# Substitutions in a minibinder against bacterial thioredoxin

Target, bacterial thioredoxin: MSAININKNNFENEVLNSDKTVLLDFWASWCAPCRRVVPIVEEIADERRDIKVGKINVDEEPELANKFSIMSIPTLVVMKNGKIVQQVSGARPKNAILEML

Starting minibinder: SREELLEHQKMAIYYRFRMAARRLIRLLRENRGNPRARRRIRRRMRRVIRRYRRRFRRLVPGSEASMRQFDEMEKEALDEADAQ

This is the structural model for those sequences.
């Protein structure tokens, strides 16, 4: 299944209350390296049914970006049981992202 | 890599600039009807732009493409501020 667009209205249900590991991609349209990461996280969403993948547009969701203390984009966050287990900034290849899960 | 580090540093400056500008744009919205406050906020916006443009130029000296990217973000921020 494709990655889910996360906003303030679905964040609790889709992310905090998820049974699955959640991979979040913080991005914005003006961010060139983000364009390399989006298709990678979509591939992971398609391949890994044990993983939920969400995308958060920081221009549309500034409060969520603040909640995660985002200081640069792209930023990838791995959450398990509603808790952050890893957070890294910068574009990275698919294998490096998979190792975070 | 050095290229990846530079890209990351550029995105950190862009991100911080964007967040600072959007905060000031919100302050403009909150101060409709207060011309004195709005003039101070717009002056602060210009200082923010100047500060981040300088930081960006130091990071990528001589890169016209990178400075055009900053110019586009600056224009977007100013247009959004003018719309308030």
């Amino acid at each position: 299944m494709s990655a889910i667009n996360i906003n303030k209205n679905n964040f609790e249900n889709e992310v905090l209350n998820s049974d699955k590991t959640v991979l979040l991609d913080f991005w914005a349209s003006w961010c060139a390296p983000c364009r390399r990461v989006v298709p990678i996280v979509e591939e992971i969403a398609d391949e890994r049914r044990d993983i939920k993948v969400g995308k958060i547009n920081v221009d549309e969701e500034p409060e969520l970006a603040n909640k995660f203390s985002i200081m640069s984009i792209p930023t990838l966050v791995v959450m398990k049981n509603g808790k952050i287990v890893q957070q890294v900034s910068g574009a990275r290849p698919k294998n490096a992202i998979l190792e975070m899960l | 890599s050095r290229e990846e580090l530079l890209e990351h540093q550029k995105m950190a400056i862009y991100y911080r600039f964007r967040m600072a500008a959007r905060r000031l744009i919100r302050l403009l919205r909150e101060n409709r009807g207060n011309p004195r406050a709005r003039r101070r906020i717009r002056r602060r916006m210009r200082r923010v732009i100047r500060r981040y443009r300088r930081r960006f130029r130091r990071l990528v000296p001589g890169s016209e493409a990178s400075m055009r990217q900053f110019d586009e973000m600056e224009k977007e921020a100013l247009d959004e501020a003018d719309a308030q």

All structures here were computed, so every effect on binding is a prediction rather than a measurement.

## Mutant 1: R18L

R18L, made in the starting design, was predicted to diminish binding greatly. Arg18, on the binder's first helix, had rested against the target's Trp30 and formed a salt bridge with its Asp59. With leucine there, the binder could not be placed reliably. Leucine offers a nonpolar surface but lacks arginine's reach and charge, which this site probably needed.

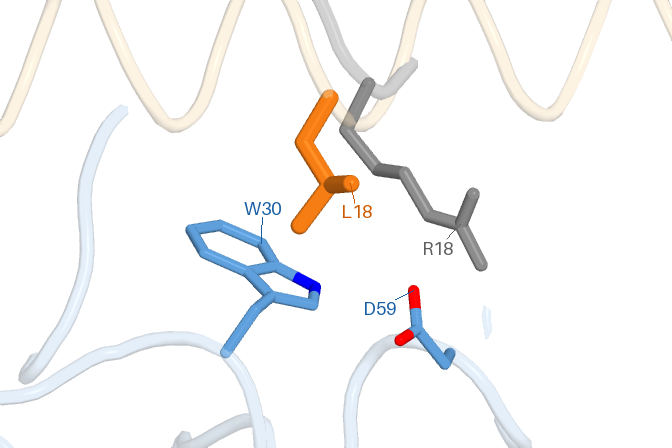
R18L laid onto the earlier pose, with the old side chain gray, the new one orange and target residues Trp30 and Asp59 blue. The close-ups each come from a single predicted structure, whose polar contacts are dashed; some don't hold up in repeat predictions, and the text doesn't count them.

## Mutant 2: Y15E+R16H+R22G

With Y15E+R16H+R22G, the modelled interaction got much weaker, and no dependable binding arrangement emerged. The binder's Tyr15 had nestled among the target's loop residues Trp30, Val58, Ile70, Met71, Ser72 and Ile73, hydrogen bonding to the Ile70 backbone. Its Arg16 had only grazed target Met71, while its Arg22 had bonded to the backbone of target Asp59. Burying glutamate in a largely nonpolar pocket was plausibly costly, though the substitutions' effects could not be separated.

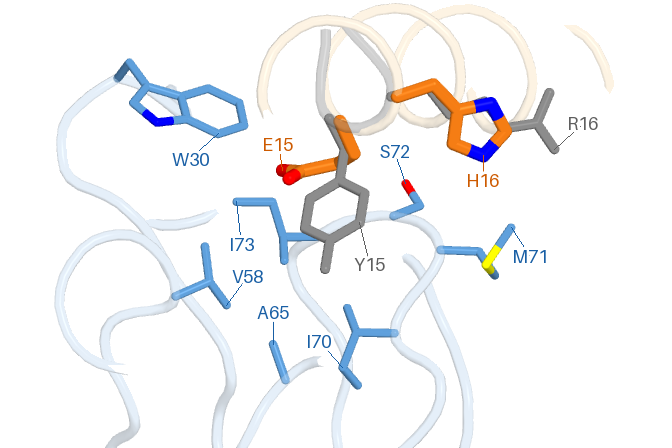
Y15E and R16H laid onto the earlier pose, near target Trp30, Val58, Ile70 and Met71.

## Mutant 3: E7V+Y15L+R18Y

E7V+Y15L+R18Y came out far behind in the prediction. The binder's Glu7 had lain against target Pro33 and paired with target Arg36. This mutant removed the charges behind both that salt bridge and the one to target Asp59, along with the ring at binder position 15. Any of these losses might explain why its placement became uncertain.

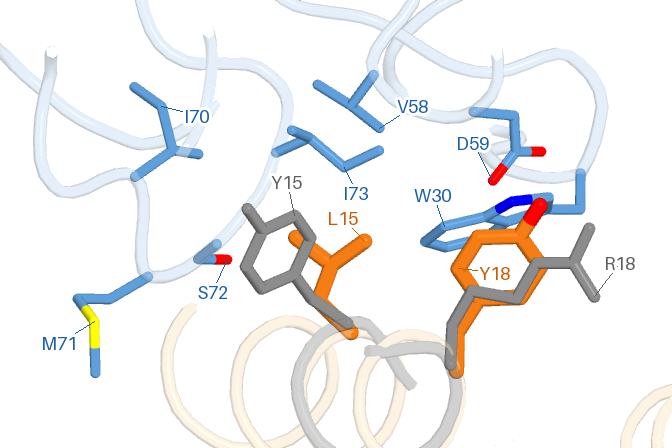
Y15L and R18Y superimposed on the earlier pose, with target Trp30, Val58, Asp59 and Ile70.

## Mutant 4: A12Y+Y14N+Y15S

Predicted binding fell sharply with A12Y+Y14N+Y15S, which gave no convincing complex. In the binder, the Ala12 backbone had hydrogen bonded to target Ser72, and Tyr14 had leaned on target Trp30. A bulky residue at position 12 may have crowded that close approach, while small polar residues at 14 and 15 gave up aromatic surface. The starting sequence remained the working design.

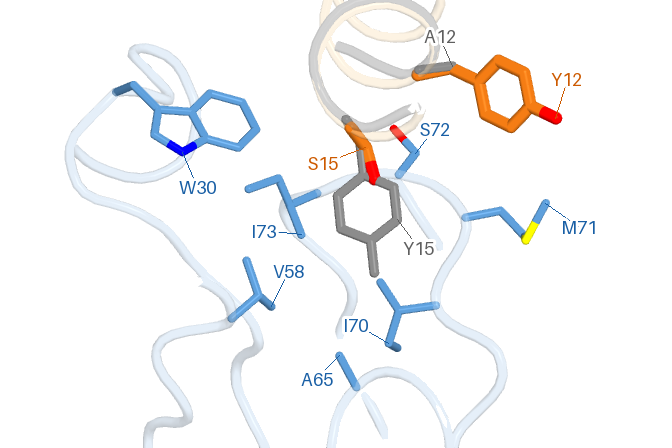
Y15S and A12Y laid onto the earlier pose, beside target Trp30, Met71, Ser72 and Ile73.

## Mutant 5: Y15F+R22L+E80A

Y15F+R22L+E80A was predicted to boost binding and became the working design. The binder's Phe15 kept tyrosine's packing with target Val58 and Ile70 through Ile73, but lost the Trp30 contact and, having no hydroxyl, the bond to Ile70. Binder Leu22 lay against target Asp59 in place of arginine's hydrogen bond, and binder Met19 gained contact with target Pro62. Position 80, on the binder's third helix, had no lasting contact before or after. Better nonpolar packing was a reasonable explanation, but this mutant alone could not assign the credit.

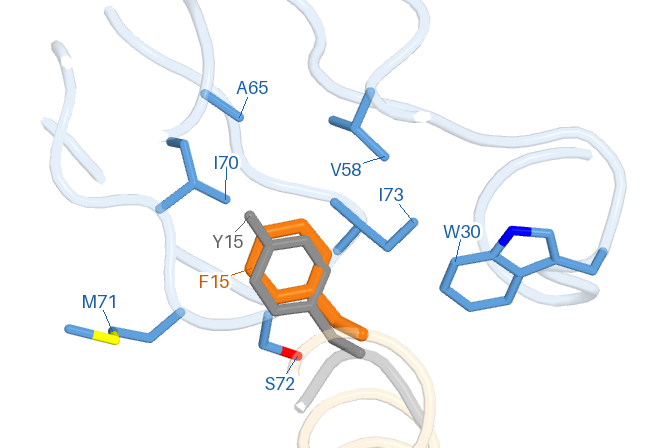
Y15F among target residues including Trp30, Val58, Ile70 and Ile73.

## Mutant 6: A12S

The modelled interaction got stronger with A12S, and the substitution was carried forward. Binder Ser12 made the same backbone hydrogen bond to target Ser72 as alanine had, so that contact did not explain the gain. Serine adds a hydroxyl with little bulk, which may suit a position so near a target loop.

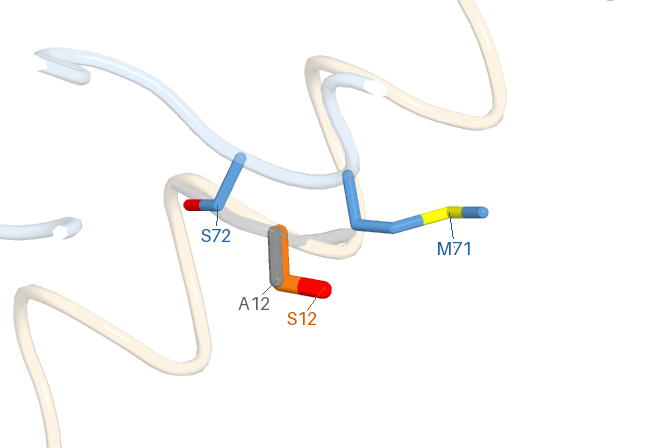
A12S beside target Met71 and Ser72.

## Mutant 7: F56L

F56L came out ahead in the prediction and joined the working design. Neither side chain at this position, on the binder's second helix, made sustained contact with thioredoxin. Elsewhere, the backbone of binder His8 gained a hydrogen bond to target Ser72. The effect was presumably indirect, perhaps a change in how the binder's helices sat together.

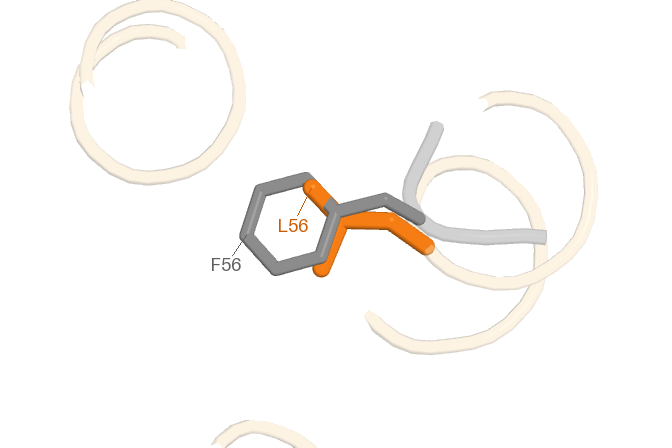
F56L, with no target residue close enough to be drawn.

## Mutant 8: E7R

E7R made the modelled interaction much weaker. Binder Arg7 abandoned glutamate's contacts with target Pro33 and Arg36 and lay against Trp30 as the binder shifted. The binder's His8 traded target Ser72 and Ser89 for Trp30 and Cys31, and its Met11 traded Cys31 for Trp30. Reversing the charge probably turned attraction to Arg36 into repulsion.

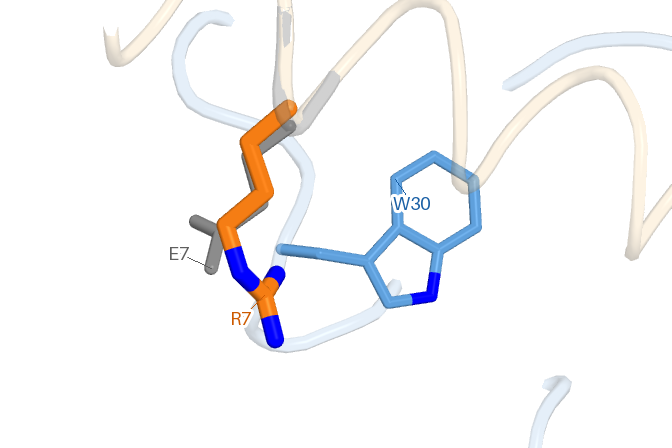
E7R near target Trp30, with the old binder laid onto the new pose.

## Mutant 9: Y14R+F15G+Q69V

Y14R+F15G+Q69V fell far behind the working design in the prediction, with no trustworthy placement. Binder Tyr14 had touched target Trp30, and Gln69, on the binder's third helix, had hydrogen bonded to that tryptophan's backbone. Valine cannot make that bond, and glycine at binder position 15 both removes the pocket-filling ring and tends to destabilize helices. Each substitution could have contributed.

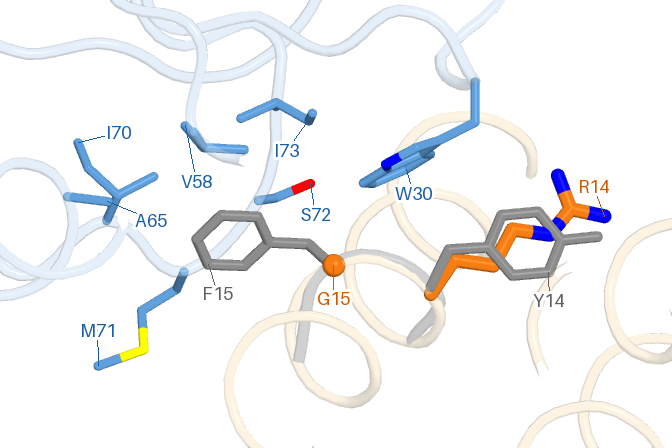
F15G and Y14R laid onto the earlier pose, near target Trp30, Val58 and Ile70.

## Mutant 10: L22R

Restoring arginine with L22R was predicted to diminish binding. Binder Arg22 kept the contacts that leucine by now made with target Asp59 and Pro62, and added a salt bridge to Asp59 and a bond to its backbone. Binder Met11 also reached target Trp30. However, binder Arg18 lost its packing against Asp59, and binder Arg26 lost a salt bridge with target Glu63. The new contacts apparently did not repay the disturbance to neighbors, which suggested that R22L had helped in mutant 5.

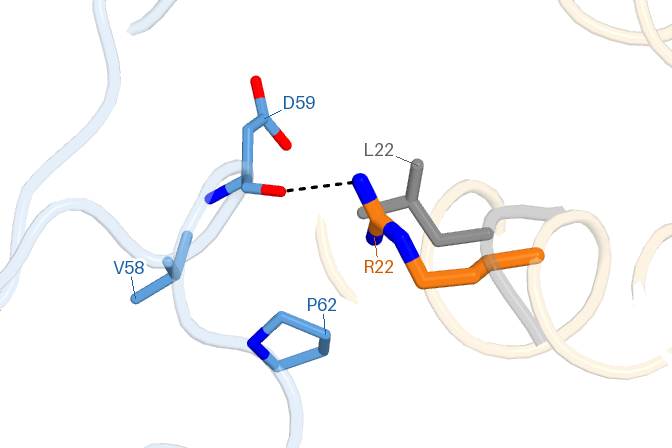
L22R with target Val58, Asp59 and Pro62.

## Mutant 11: H8F+F15Y+R18A

A large loss of predicted binding followed H8F+F15Y+R18A, and the binder's position was left unresolved. Its His8 had contacted target Ser72 and Ser89, its Phe15 had filled the pocket, and its Arg18 had engaged target Trp30 and Asp59. Tyr15 had been compatible with the starting complex, whereas replacing Arg18 alone had been damaging. R18A was thus a likely contributor, though it was not isolated here.

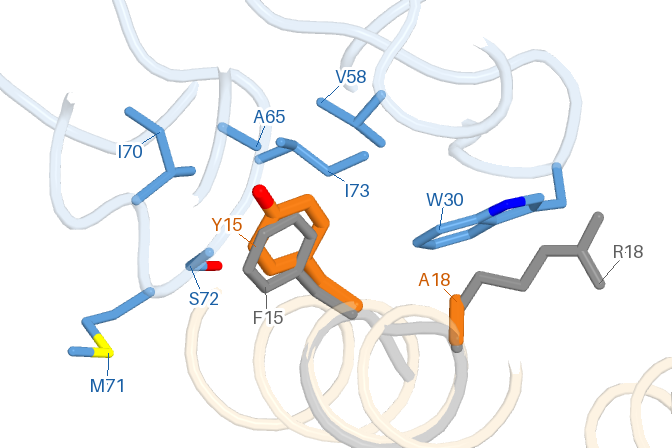
F15Y and R18A superimposed on the earlier pose, with target Trp30, Val58 and Ile70.

## Mutant 12: M11I

With M11I, the modelled interaction got weaker. Binder Met11 had lain across target Cys31 and Pro33; isoleucine kept Pro33 but exchanged Cys31 for target Ile73. The backbones of binder His8 and Ser12 also lost their bonds to target Ser72. A shorter, branched side chain may have seated the helix less well than flexible methionine.

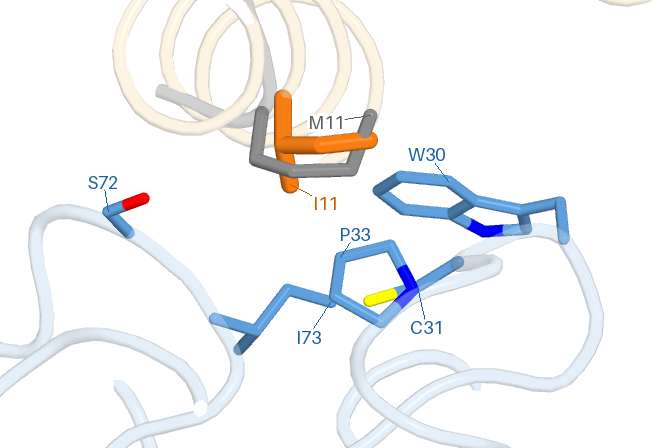
M11I among target Trp30, Cys31, Pro33, Ser72 and Ile73.

## Mutant 13: M11S

M11S was predicted to diminish binding severely. Binder Ser11 hydrogen bonded to the backbone of target Ile73 but gave up the packing against Cys31 and Pro33. Although binder Phe15 gained contact with target Trp30, the bonds to target Ser72 vanished again. The larger penalty than with isoleucine suggested that this position needed nonpolar bulk.

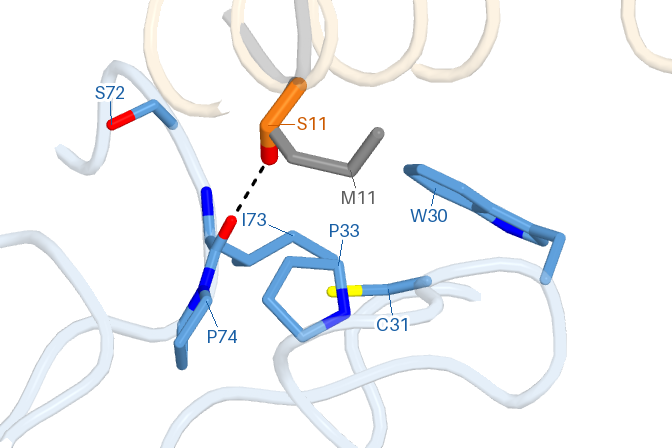
M11S near target Cys31, Pro33, Ser72 and Ile73.

## Mutant 14: E7F

The prediction put E7F far behind. Binder Phe7 still touched target Pro33 but could not form a salt bridge with Arg36. The binder's His8 and Ser12 lost their bonds to target Ser72, while its Phe15 picked up target Trp30. Together with E7R, this implied that the negative charge helped hold the helix in place.

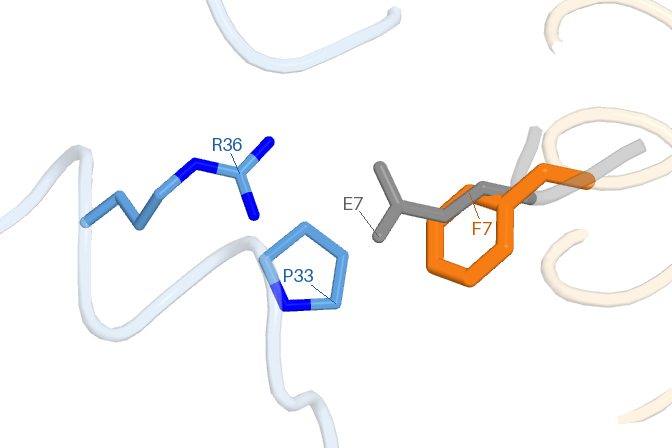
E7F beside target Pro33 and Arg36.

## Mutant 15: F15M+R26Y+Q69Y

The modelled interaction became far weaker with F15M+R26Y+Q69Y, and the binder docked differently. Its Met15 sat outside the pocket, against target Pro62 and Glu63. Its Tyr26, replacing the partner of Glu63, touched target Trp30, Cys31 and Pro33 and bonded to the Trp30 and Ala32 backbones. Its Tyr69 bonded to target Asn66 instead of Trp30. These new contacts seemed a poor replacement for the original arrangement, though no single substitution could be blamed.

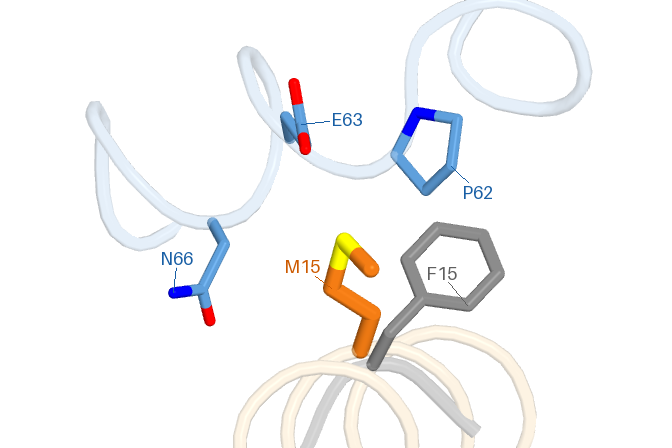
F15M near target Pro62, Glu63 and Asn66, with the old binder laid onto the new pose.

## Mutant 16: H8Q

H8Q left predicted binding about level, and the working design kept histidine. Binder Gln8 preserved the backbone hydrogen bond to target Ser72 and rested against target Gly90 rather than Ser89. A bond made by the backbone can survive a side-chain exchange, which may explain the tolerance.

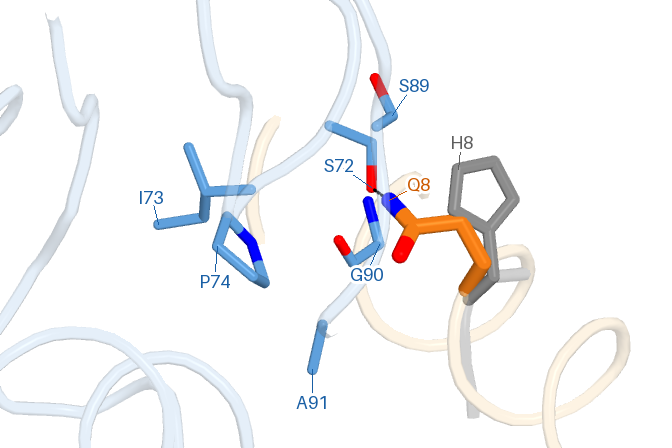
H8Q with target residues including Ser72, Ser89 and Gly90.

## Mutant 17: L22W

L22W came out behind in the prediction. Whereas binder Leu22 had fitted against target Asp59 and Pro62, tryptophan only brushed Asp59. Its large, rigid ring system probably could not follow this surface as closely.

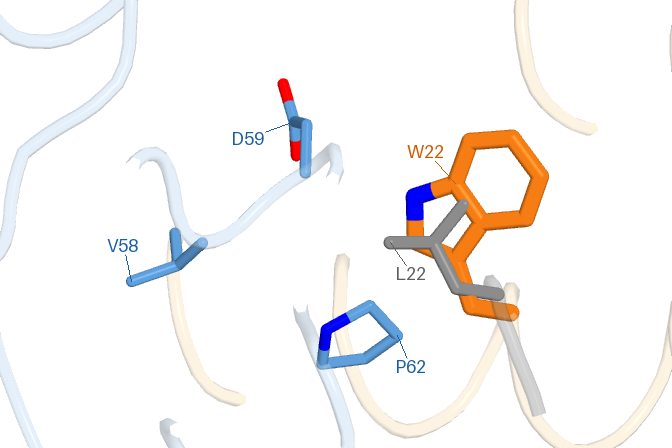
L22W beside target Val58, Asp59 and Pro62.

## Mutant 18: L22V

L22V was predicted to diminish binding greatly. Binder Val22 made no persistent target contact. The binder's Arg18 and Met19 also lost their packing against target Asp59 and Pro62, respectively, although its Phe15 gained target Trp30. Valine is shorter than leucine and less favorable in helices, so it may have failed both to reach the target and to support its neighbors.

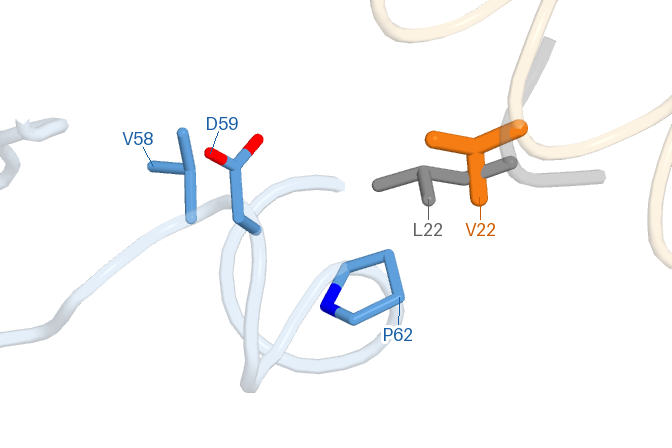
L22V beside target Val58, Asp59 and Pro62.

## The resulting design: A12S+Y15F+R22L+F56L+E80A

Mutant 7 was the best of the series, far ahead of the start in the prediction. In its confidently modelled interface, binder Ser12 also hydrogen bonded to the backbone of target Met71, a possible reason for serine's advantage.

Final sequence: SREELLEHQKMSIYFRFRMAALRLIRLLRENRGNPRARRRIRRRMRRVIRRYRRRLRRLVPGSEASMRQFDEMEKEALDAADAQ

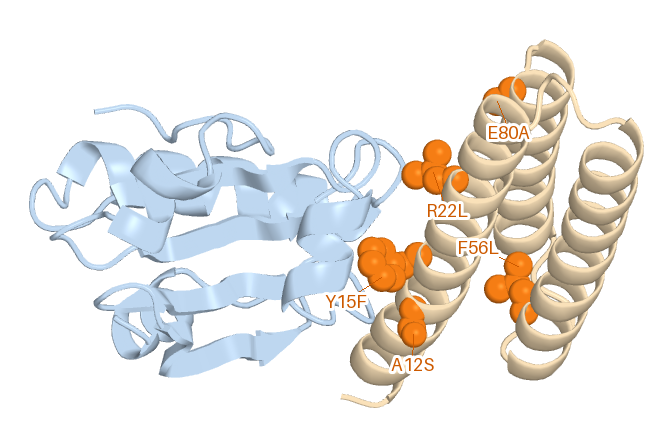
The whole final complex, with thioredoxin pale blue, the binder pale orange and side chains that differ from the start as orange spheres.

## What thioredoxin wanted from a binder

The predictions favored an interface carried by the binder's first helix. At its center, Phe15 filled the pocket formed by target Val58 and Ile70 through Ile73, while flexible, nonpolar Met11 covered target Cys31 and Pro33. Complementary charges lay on either side, with binder Glu7 facing target Arg36 and binder Arg18 facing target Asp59.

Among the other binder positions, 22 did best with leucine, 12 preferred serine to alanine, 8 accepted histidine or glutamine, and 56, away from the interface, favored leucine over phenylalanine. The binder's Tyr14, Gln69 and Met73 contacted target Trp30, its Met19 met target Val58 and Pro62, and its Arg26 paired with target Glu63, but none of these was tested alone.

The predictions argued against removing the charge at binder position 7 or 18, shortening Met11, or replacing Leu22 with valine, tryptophan or arginine. Every mutant without an aromatic ring at position 15 also fared much worse, although each carried other substitutions as well.